# Refining a nanobody against an ankyrin repeat protein

The starting design is a 121-residue nanobody (VHH) directed at an ankyrin repeat domain-containing protein from Actinomycetes. None of these binders was made or assayed; all structures and binding effects are computed.

Target sequence: MTNTDIDRETLRELADEGNEVALERLADMADAAGDLGELSELLDEGCMHAGFLLTRRAVANGDLRELQQISDAGYDEAGSELNRLLEAPAGGHEGPGSDRLP

Starting nanobody: QVQLQESGGGLEQPGGSLRLSCATSGVNDNMRRIGWYRQAPGKQRELVATFRRSGSIRYADFVEGRFTISRDNAKNTVYLQMNGLRPEDTAVYYCHARFIGKGNMEREDYWGQGTQVTVSS

This is the structural model for those sequences.
């Protein structure tokens, strides 16, 4: 059997030492599995990529409380997304020449 | 400033027990991990056990239920209870704390000076 990927146990050991690439690989695995709890653990380990994945999911779901929680963990972009959504007009159908994005 | 001071290491026989303590000071809300690593002669340092901020505990596989991490928040102290000691547990044991700053998620790692654990028949 050909294995071109580093196994999960090795990734976990490297992540325990703070290896950023290992953390990112584990975050991708957690995202594919829908394991939001593991993504949150990886964010707490300093994985910016986990913050990105969690933020994308929260925005897609309109989950403002989750955006606040991700921001509280130290991932500033979640806070920026939260503010952008809070500043958008309710209903969101007007656009004065520019896109209705903030 | 963050300070970590270990104690409790020593010489034990196989099957014996030791309890390590790590007194902490200078911690703040950015602390994300607090726990124990070890380094045996000629080997890479490796995780033994750690608390994460969520309250979850991570043990290395080699612990096999023999070690228990605990803490007393009133005393700012983290413990490692080590039972069923084996010669391969011989190592310097380090208290470790990791802090993650807000914004760019800057990582800062702090280590104690280490405490020697020796297990010999």
């Amino acid at each position: 059997m050909t294995n071109t990927d580093i196994d999960r146990e090795t990734l976990r050991e490297l992540a325990d030492e703070g290896n950023e690439v290992a953390l990112e690989r584990l975050a991708d695995m957690a995202d594919a599995a829908g394991d939001l709890g593991e993504l949150s653990e990886l964010l707490d380990e300093g994985c910016m990529h986990a913050g990105f994945l969690l933020t994308r999911r929260a925005v897609a779901n309109g989950d403002l409380r989750e955006l606040q929680q991700i921001s509280d963990a130290g991932y500033d972009e979640a806070g920026s997304e939260l503010n952008r959504l809070l500043e958008a007009p309710a209903g969101g159908h007007e656009g004065p020449g520019s896109d209705r994005l903030p | 400033q963050v300070q970590l001071q270990e104690s409790g290491g020593g010489l034990e026989q196989p099957g014996g027990s030791l309890r390590l303590s790590c007194a902490t000071s200078g911690v703040n809300d950015n602390m994300r991990r607090i726990g124990w690593y070890r380094q045996a002669p000629g080997k890479q340092r490796e995780l033994v056990a750690t608390f994460r901020r969520s309250g979850s505990i991570r043990y290395a596989d080699f612990v096999e239920g023999r070690f228990t991490i605990s803490r007393d928040n009133a005393k700012n102290t983290v413990y490692l209870q080590m039972n069923g000691l084996r010669p391969e547990d011989t190592a310097v044991y380090y208290c470790h704390a990791r802090f993650i700053g807000k914004g760019n998620m800057e990582r800062e790692d702090y280590w104690g000076q280490g405490t020697q654990v020796t297990v010999s028949s």

Residues are numbered sequentially along each chain, not by an antibody scheme.

The nanobody sits on an acidic, largely helical surface. Its CDR1 residues Arg32 and Arg33 and CDR2 residues Arg52, Arg53 and Arg58 form salt bridges across the target's Asp16, Glu41, Asp44 and Glu45. CDR3 lies against the target's loop glycines, Gly18, Gly46 and Gly74. Each variant is built on, and compared with, the current lead, initially this design.

## 1. Asn104→Phe

Given Asn104→Phe in CDR3, the model expects diminished binding. The asparagine only grazes target Met48, and the variant cannot be placed reliably. A bulky ring may fit poorly at this edge of the interface.

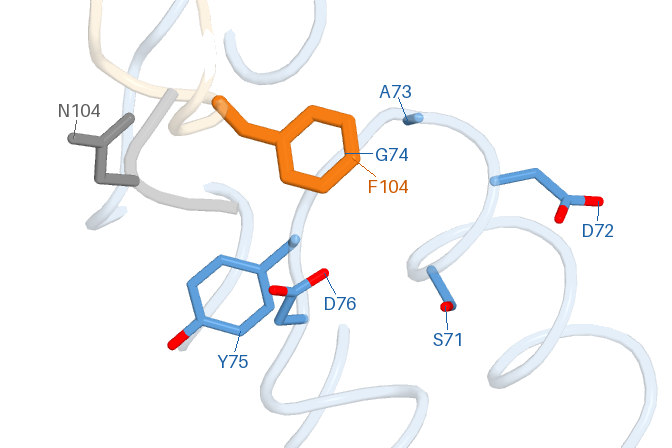
Asn104→Phe laid onto the earlier pose near target Ser71 to Asp76, with the old side chain gray, the new one orange and target residues blue. Dashes in these pictures mark polar contacts in a single prediction; some don't hold up in repeat predictions, and the text doesn't count them.

## 2. Asn104→Gln and Met105→Ala

The variant with Asn104→Gln and Met105→Ala in CDR3 is predicted to be a severely compromised binder. Met105 rests against target Leu43, Gly46, Met48 and Gly74, a patch alanine is too short to span. No dependable pose emerges, however, and either replacement could be responsible.

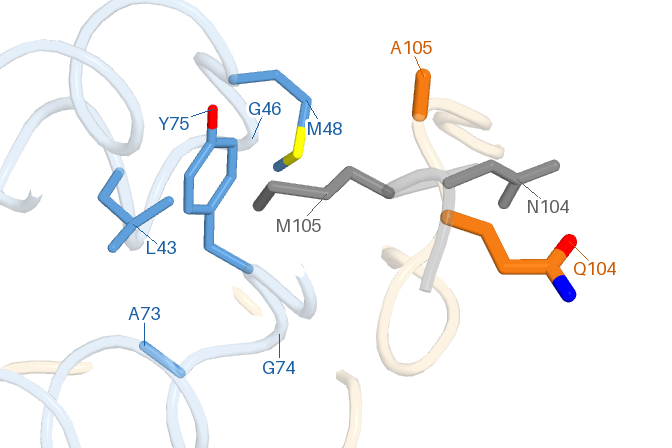
Asn104→Gln and Met105→Ala near target Leu43, Met48 and Gly74.

## 3. Lys102→Pro and Met105→Gly

If Lys102→Pro and Met105→Gly are introduced, the computed verdict is strong impairment. Both original CDR3 residues touch target Gly74. Proline restricts the backbone and glycine loosens it, so the loop may change shape, but the variant's placement is too uncertain to tell.

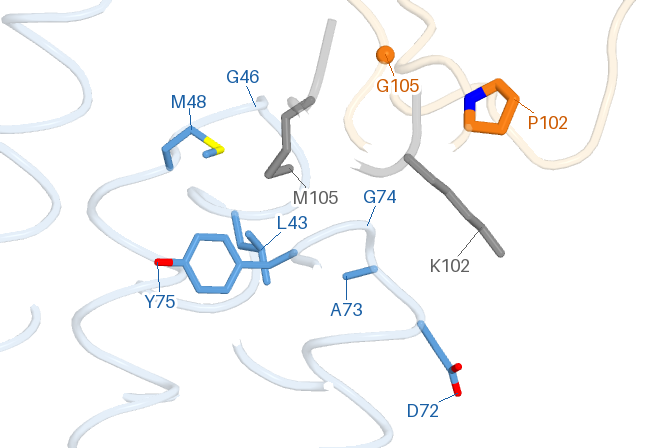
Lys102→Pro and Met105→Gly laid onto the earlier pose near target Met48 and Gly74.

## 4. Ser54→Thr and Arg107→His

Given Ser54→Thr and Arg107→His, the model expects much weaker binding. Ser54 in CDR2 hydrogen-bonds to target Glu41, and Arg107 in CDR3 to the backbone of target Gly18. Threonine keeps a hydroxyl, whereas histidine loses reach and most of the charge. The complex is not reliably modelled, and the effects cannot be separated.

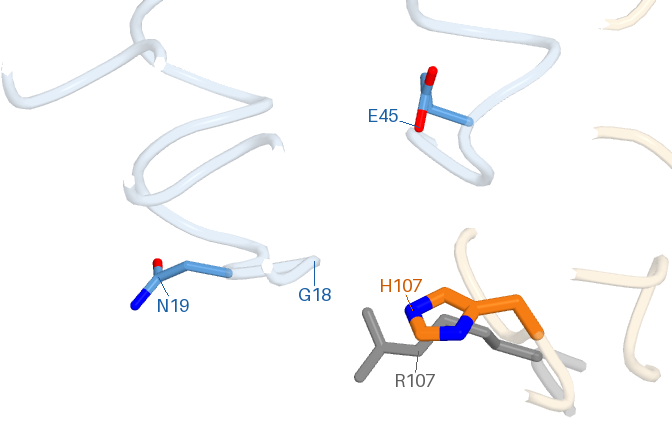
Arg107→His laid onto the earlier pose near target Gly18, Asn19 and Glu45.

## 5. Arg52→Asn

Arg52→Asn in CDR2 yields a binder predicted to be weaker. The arginine forms salt bridges with target Glu41 and Glu45, which a short, neutral amide cannot reproduce. That loss may explain why no convincing pose is found.

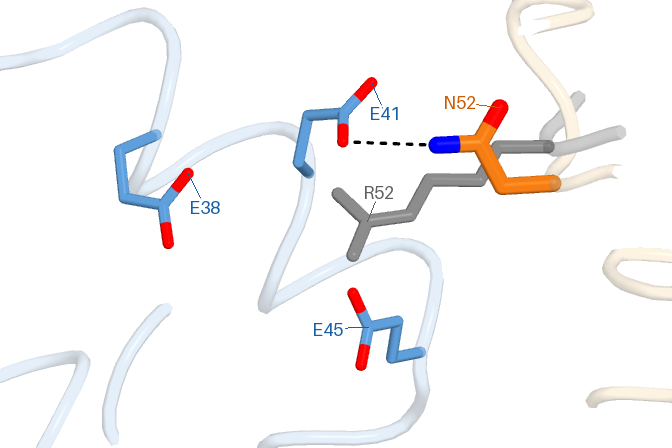
Arg52→Asn near target Glu38, Glu41 and Glu45.

## 6. Ser54→Asp and Arg58→Tyr

With Ser54→Asp and Arg58→Tyr in CDR2, the predicted verdict is severe impairment. Aspartate puts a negative charge where serine bonded to target Glu41, and tyrosine cannot keep the salt bridge to target Asp16. Both plausibly suit this acidic surface poorly, though there is no trustworthy pose to inspect.

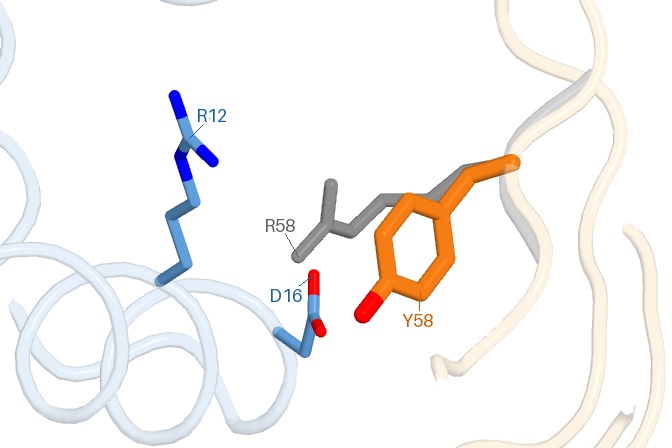
Arg58→Tyr laid onto the earlier pose near target Arg12 and Asp16.

## 7. Ile100→Val and Gly101→Arg

Given Ile100→Val and Gly101→Arg in CDR3, the model expects improved binding. Isoleucine touched target Glu45 and Gly46; the smaller valine touches only Gly46. Position 101 has no persistent contact before or after. The binder's Arg107 shifts its packing from target Gly18 to Gly46 and bonds to that backbone, while Arg32 loses its salt bridge to target Asp44.

A resettled loop or the added positive charge could explain the gain. Both replacements enter the current lead.

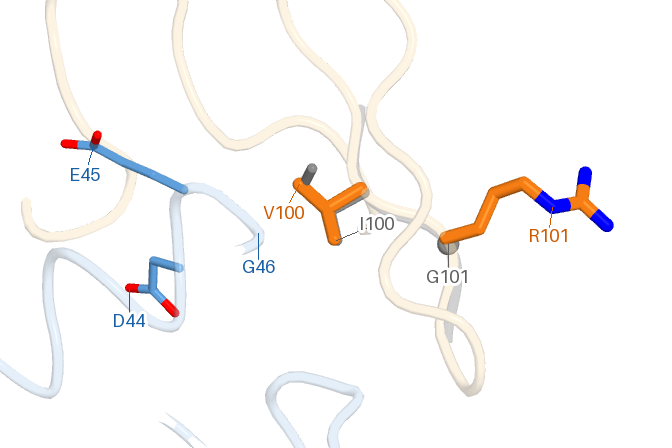
Ile100→Val and Gly101→Arg near target Asp44, Glu45 and Gly46.

## 8. Met105→Gly and Glu106→Val

The variant with Met105→Gly and Glu106→Val in CDR3 is predicted to bind about as well as the current lead. Glycine gives up methionine's packing and only brushes target Gly46 and Met48, while neither residue at 106 holds a contact. Removing a negative charge may offset the loss. Met105 thus appears dispensable in this setting, but the lead stays unchanged.

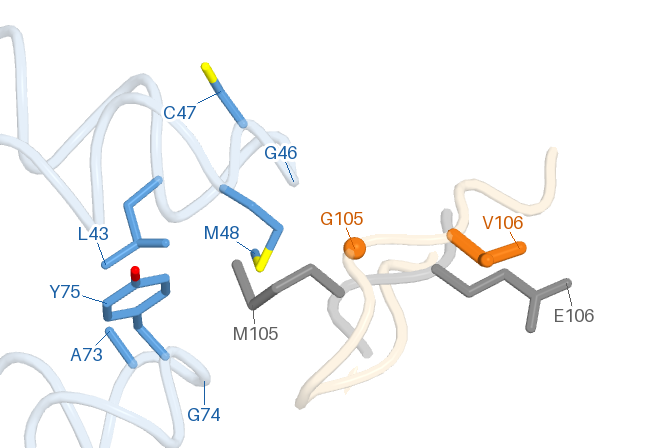
Met105→Gly and Glu106→Val near target Leu43, Met48 and Gly74.

## 9. Asn104→Thr

If Asn104→Thr is introduced, the computed verdict is improvement. Threonine, like asparagine, only skims target Met48, so direct contact does not explain the gain. Nearby, the binder's Lys102 gains a hydrogen bond to the backbone of target Asp72, although Arg107 stops packing against target Gly46. A small, branched residue may shape CDR3 favorably. Thr104 is carried forward.

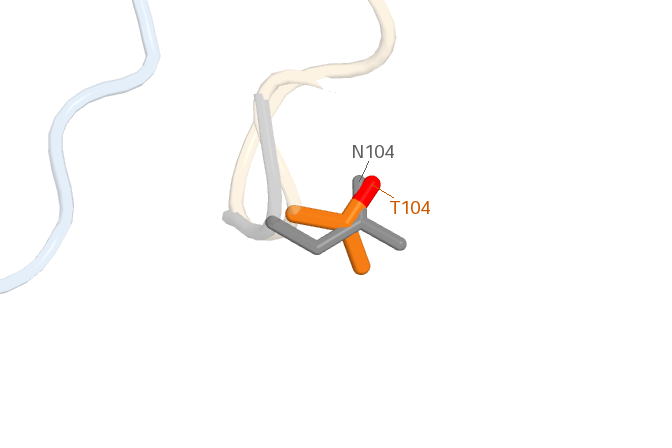
Asn104→Thr, with no target residue close enough to be drawn.

## 10. Phe99→Tyr and Val100→Ile

Given Phe99→Tyr and Val100→Ile in CDR3, the model expects diminished binding. Neither aromatic residue at 99 engages the target steadily, and isoleucine touches target Glu45 and Gly46 just as valine does in the current lead. The binder's Arg98 and Arg107 lose backbone hydrogen bonds to target Asp16 and Gly46, respectively. Extra bulk at either position may displace the loop.

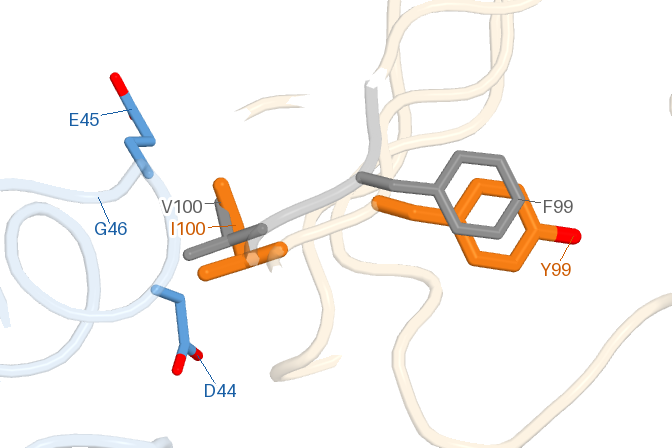
Phe99→Tyr and Val100→Ile near target Asp44, Glu45 and Gly46.

## 11. Arg52→Met

Arg52→Met gives a variant modelled as a poorer binder. In the current lead, Arg52 pairs with target Glu45 but also lies near the like-charged target Arg12. Methionine removes that repulsion and still touches Glu45, yet forms no salt bridge, and the binder's Ser54 and Ser56 lose their bonds to target Glu41. The charge seems worth more than it costs.

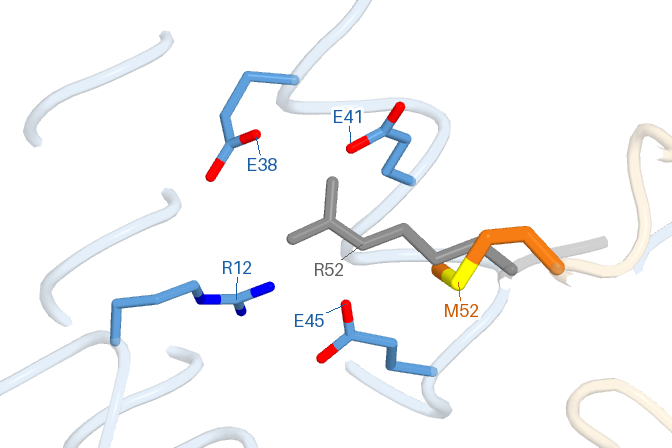
Arg52→Met near target Arg12, Glu41 and Glu45.

## 12. Arg52→Lys and Arg58→Lys

With Arg52→Lys and Arg58→Lys, the predicted verdict is impairment. Lys52 pairs with target Glu41 instead of Glu45. Arg58 lay against target Arg12 and formed a salt bridge with Asp16, whereas Lys58 scarcely reaches Asp16. The binder's Tyr37, Ser54 and Ser56 also lose hydrogen bonds. Preserving charge does not necessarily preserve geometry.

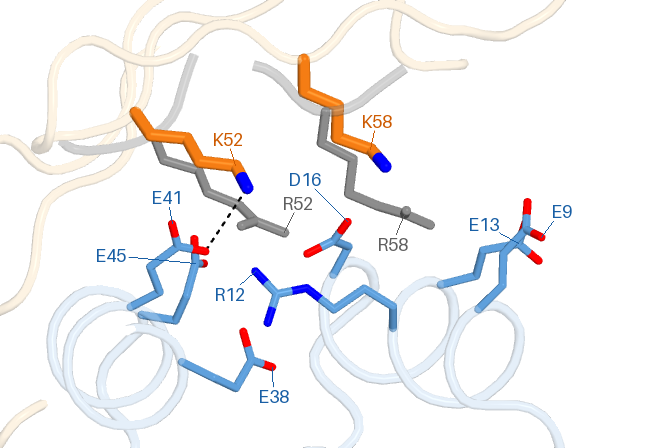
Arg52→Lys and Arg58→Lys near target Arg12, Asp16, Glu41 and Glu45.

## 13. Arg33→Leu and Arg58→Lys

Given Arg33→Leu and Arg58→Lys, the model expects weaker binding. Leucine in CDR1 rests against target Glu45 but forfeits the salt bridges to it and to Asp16. Lys58 also loses the Asp16 pairing while staying near target Arg12. Leaving Asp16 without these partners is a likely cost.

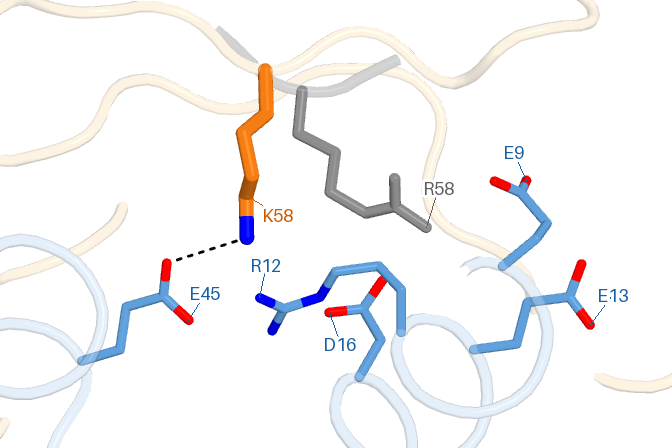
Arg58→Lys near target Arg12 and Asp16.

## 14. Arg32→Lys and Arg33→Pro

The variant with Arg32→Lys and Arg33→Pro is predicted to be a much poorer binder. Arg32 bonds to the backbones of target Asp44 and Ala73, while Arg33 bridges target Asp16 and Glu45. Lysine offers fewer hydrogen-bond donors, and proline removes a charge and may distort CDR1. No reliable pose shows which matters more.

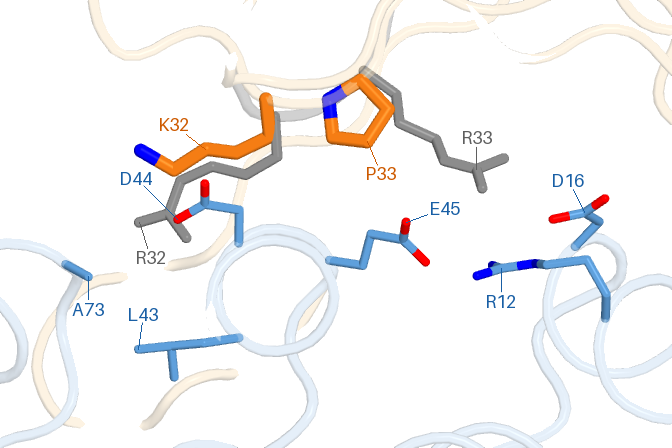
Arg32→Lys and Arg33→Pro near target Asp16, Asp44, Glu45 and Ala73.

## 15. Val100→Gly and Arg107→Gln

If Val100→Gly and Arg107→Gln are introduced, the computed verdict is strong impairment. Valine covers target Glu45 and Gly46, while Arg107 bonds to the backbones of target Gly18 and Gly46 and pairs with Glu20. Losing both packing and charge may unseat CDR3, and the variant cannot be positioned with confidence.

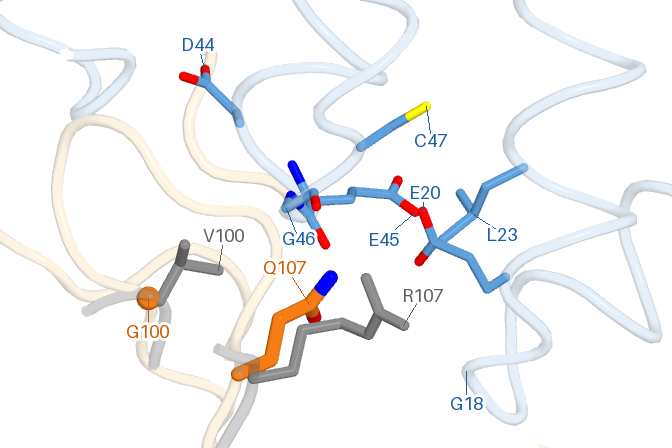
Val100→Gly and Arg107→Gln laid onto the earlier pose near target Gly18, Glu20, Glu45 and Gly46.

## 16. Arg52→Asn

Given Arg52→Asn, now on the current lead, the model expects greatly diminished binding. Asparagine hydrogen-bonds to target Glu41, but the Glu45 salt bridge disappears, and the binder's Arg58, Arg98 and Val100 also lose contacts. A neutral hydrogen bond appears to be a poor substitute for positive charge here.

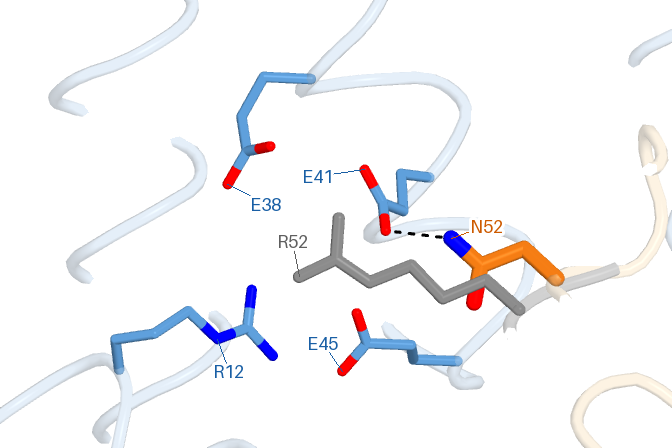
Arg52→Asn near target Arg12, Glu41 and Glu45.

## 17. Arg98→Tyr

Arg98→Tyr in CDR3 produces a binder predicted to be compromised. A hydrogen bond to the backbone of target Asp16 gives way to packing against target Glu45. The binder's Arg52 switches from Glu45 to Glu41, and Ser56 loses its bond to Glu41. The ring may disturb the polar network around Glu45.

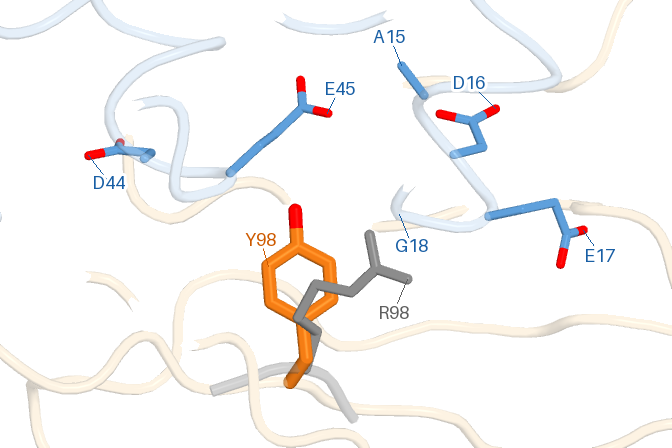
Arg98→Tyr near target Asp16 and Glu45.

## 18. Arg52→Lys and Arg98→Val

With Arg52→Lys and Arg98→Val, the predicted verdict is improvement. Lys52 lies against target Glu41, giving up the Glu45 salt bridge but escaping target Arg12. Val98 drops the bond to target Asp16 and makes no lasting contact. The binder's Arg33 trades target Asp16 for Glu41, and Arg32 regains its salt bridge to target Asp44.

Less crowding among positive side chains may let the others pair better, though neither replacement is isolated. Both are kept.

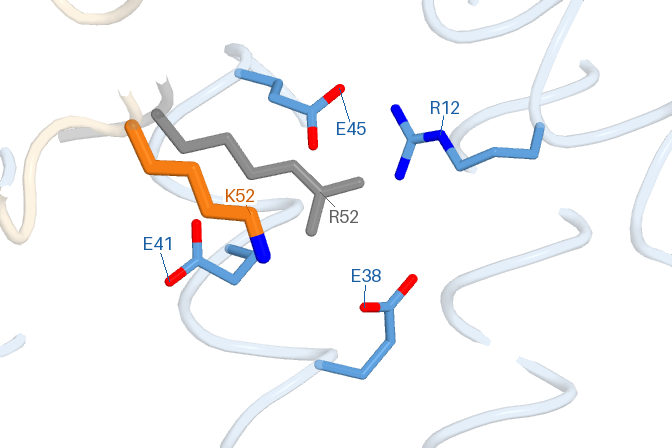
Arg52→Lys near target Arg12, Glu41 and Glu45.

## The resulting design

The best design overall carries Arg52→Lys, Arg98→Val, Ile100→Val, Gly101→Arg and Asn104→Thr. It is predicted to bind far better than the start, with moderate confidence in the modelled interface.

Final nanobody: QVQLQESGGGLEQPGGSLRLSCATSGVNDNMRRIGWYRQAPGKQRELVATFKRSGSIRYADFVEGRFTISRDNAKNTVYLQMNGLRPEDTAVYYCHAVFVRKGTMEREDYWGQGTQVTVSS

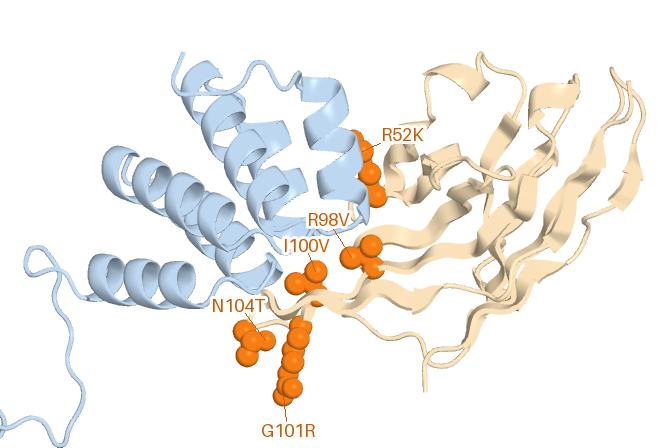
The final complex, with the target pale blue, the binder pale orange and side chains that differ from the start as orange spheres.

## What this target wants

The predictions favor positive side chains facing the target's acidic helices. The binder's Arg32 and Arg53 pair with target Asp44, Arg33 with Glu41 and Glu45, and Arg58 with Asp16. Position 52 does best with a positive charge: arginine, or lysine alongside Val98.

In CDR3, they favor compact residues at 98, 100 and 104, with Arg101 accompanying Val100. Arg107 supplies hydrogen bonds to the target backbone, and Lys102 and Gly103 meet target Gly74. Met105 covers target Leu43 and Met48, although its loss is tolerated alongside Val106.

The predictions argue against neutral residues at 52 and aromatic rings at 98 or 104. Replacing Arg32, Arg33, Arg58 or Arg107 also looks risky, even with lysine at 32 or 58, though that evidence comes only from paired replacements.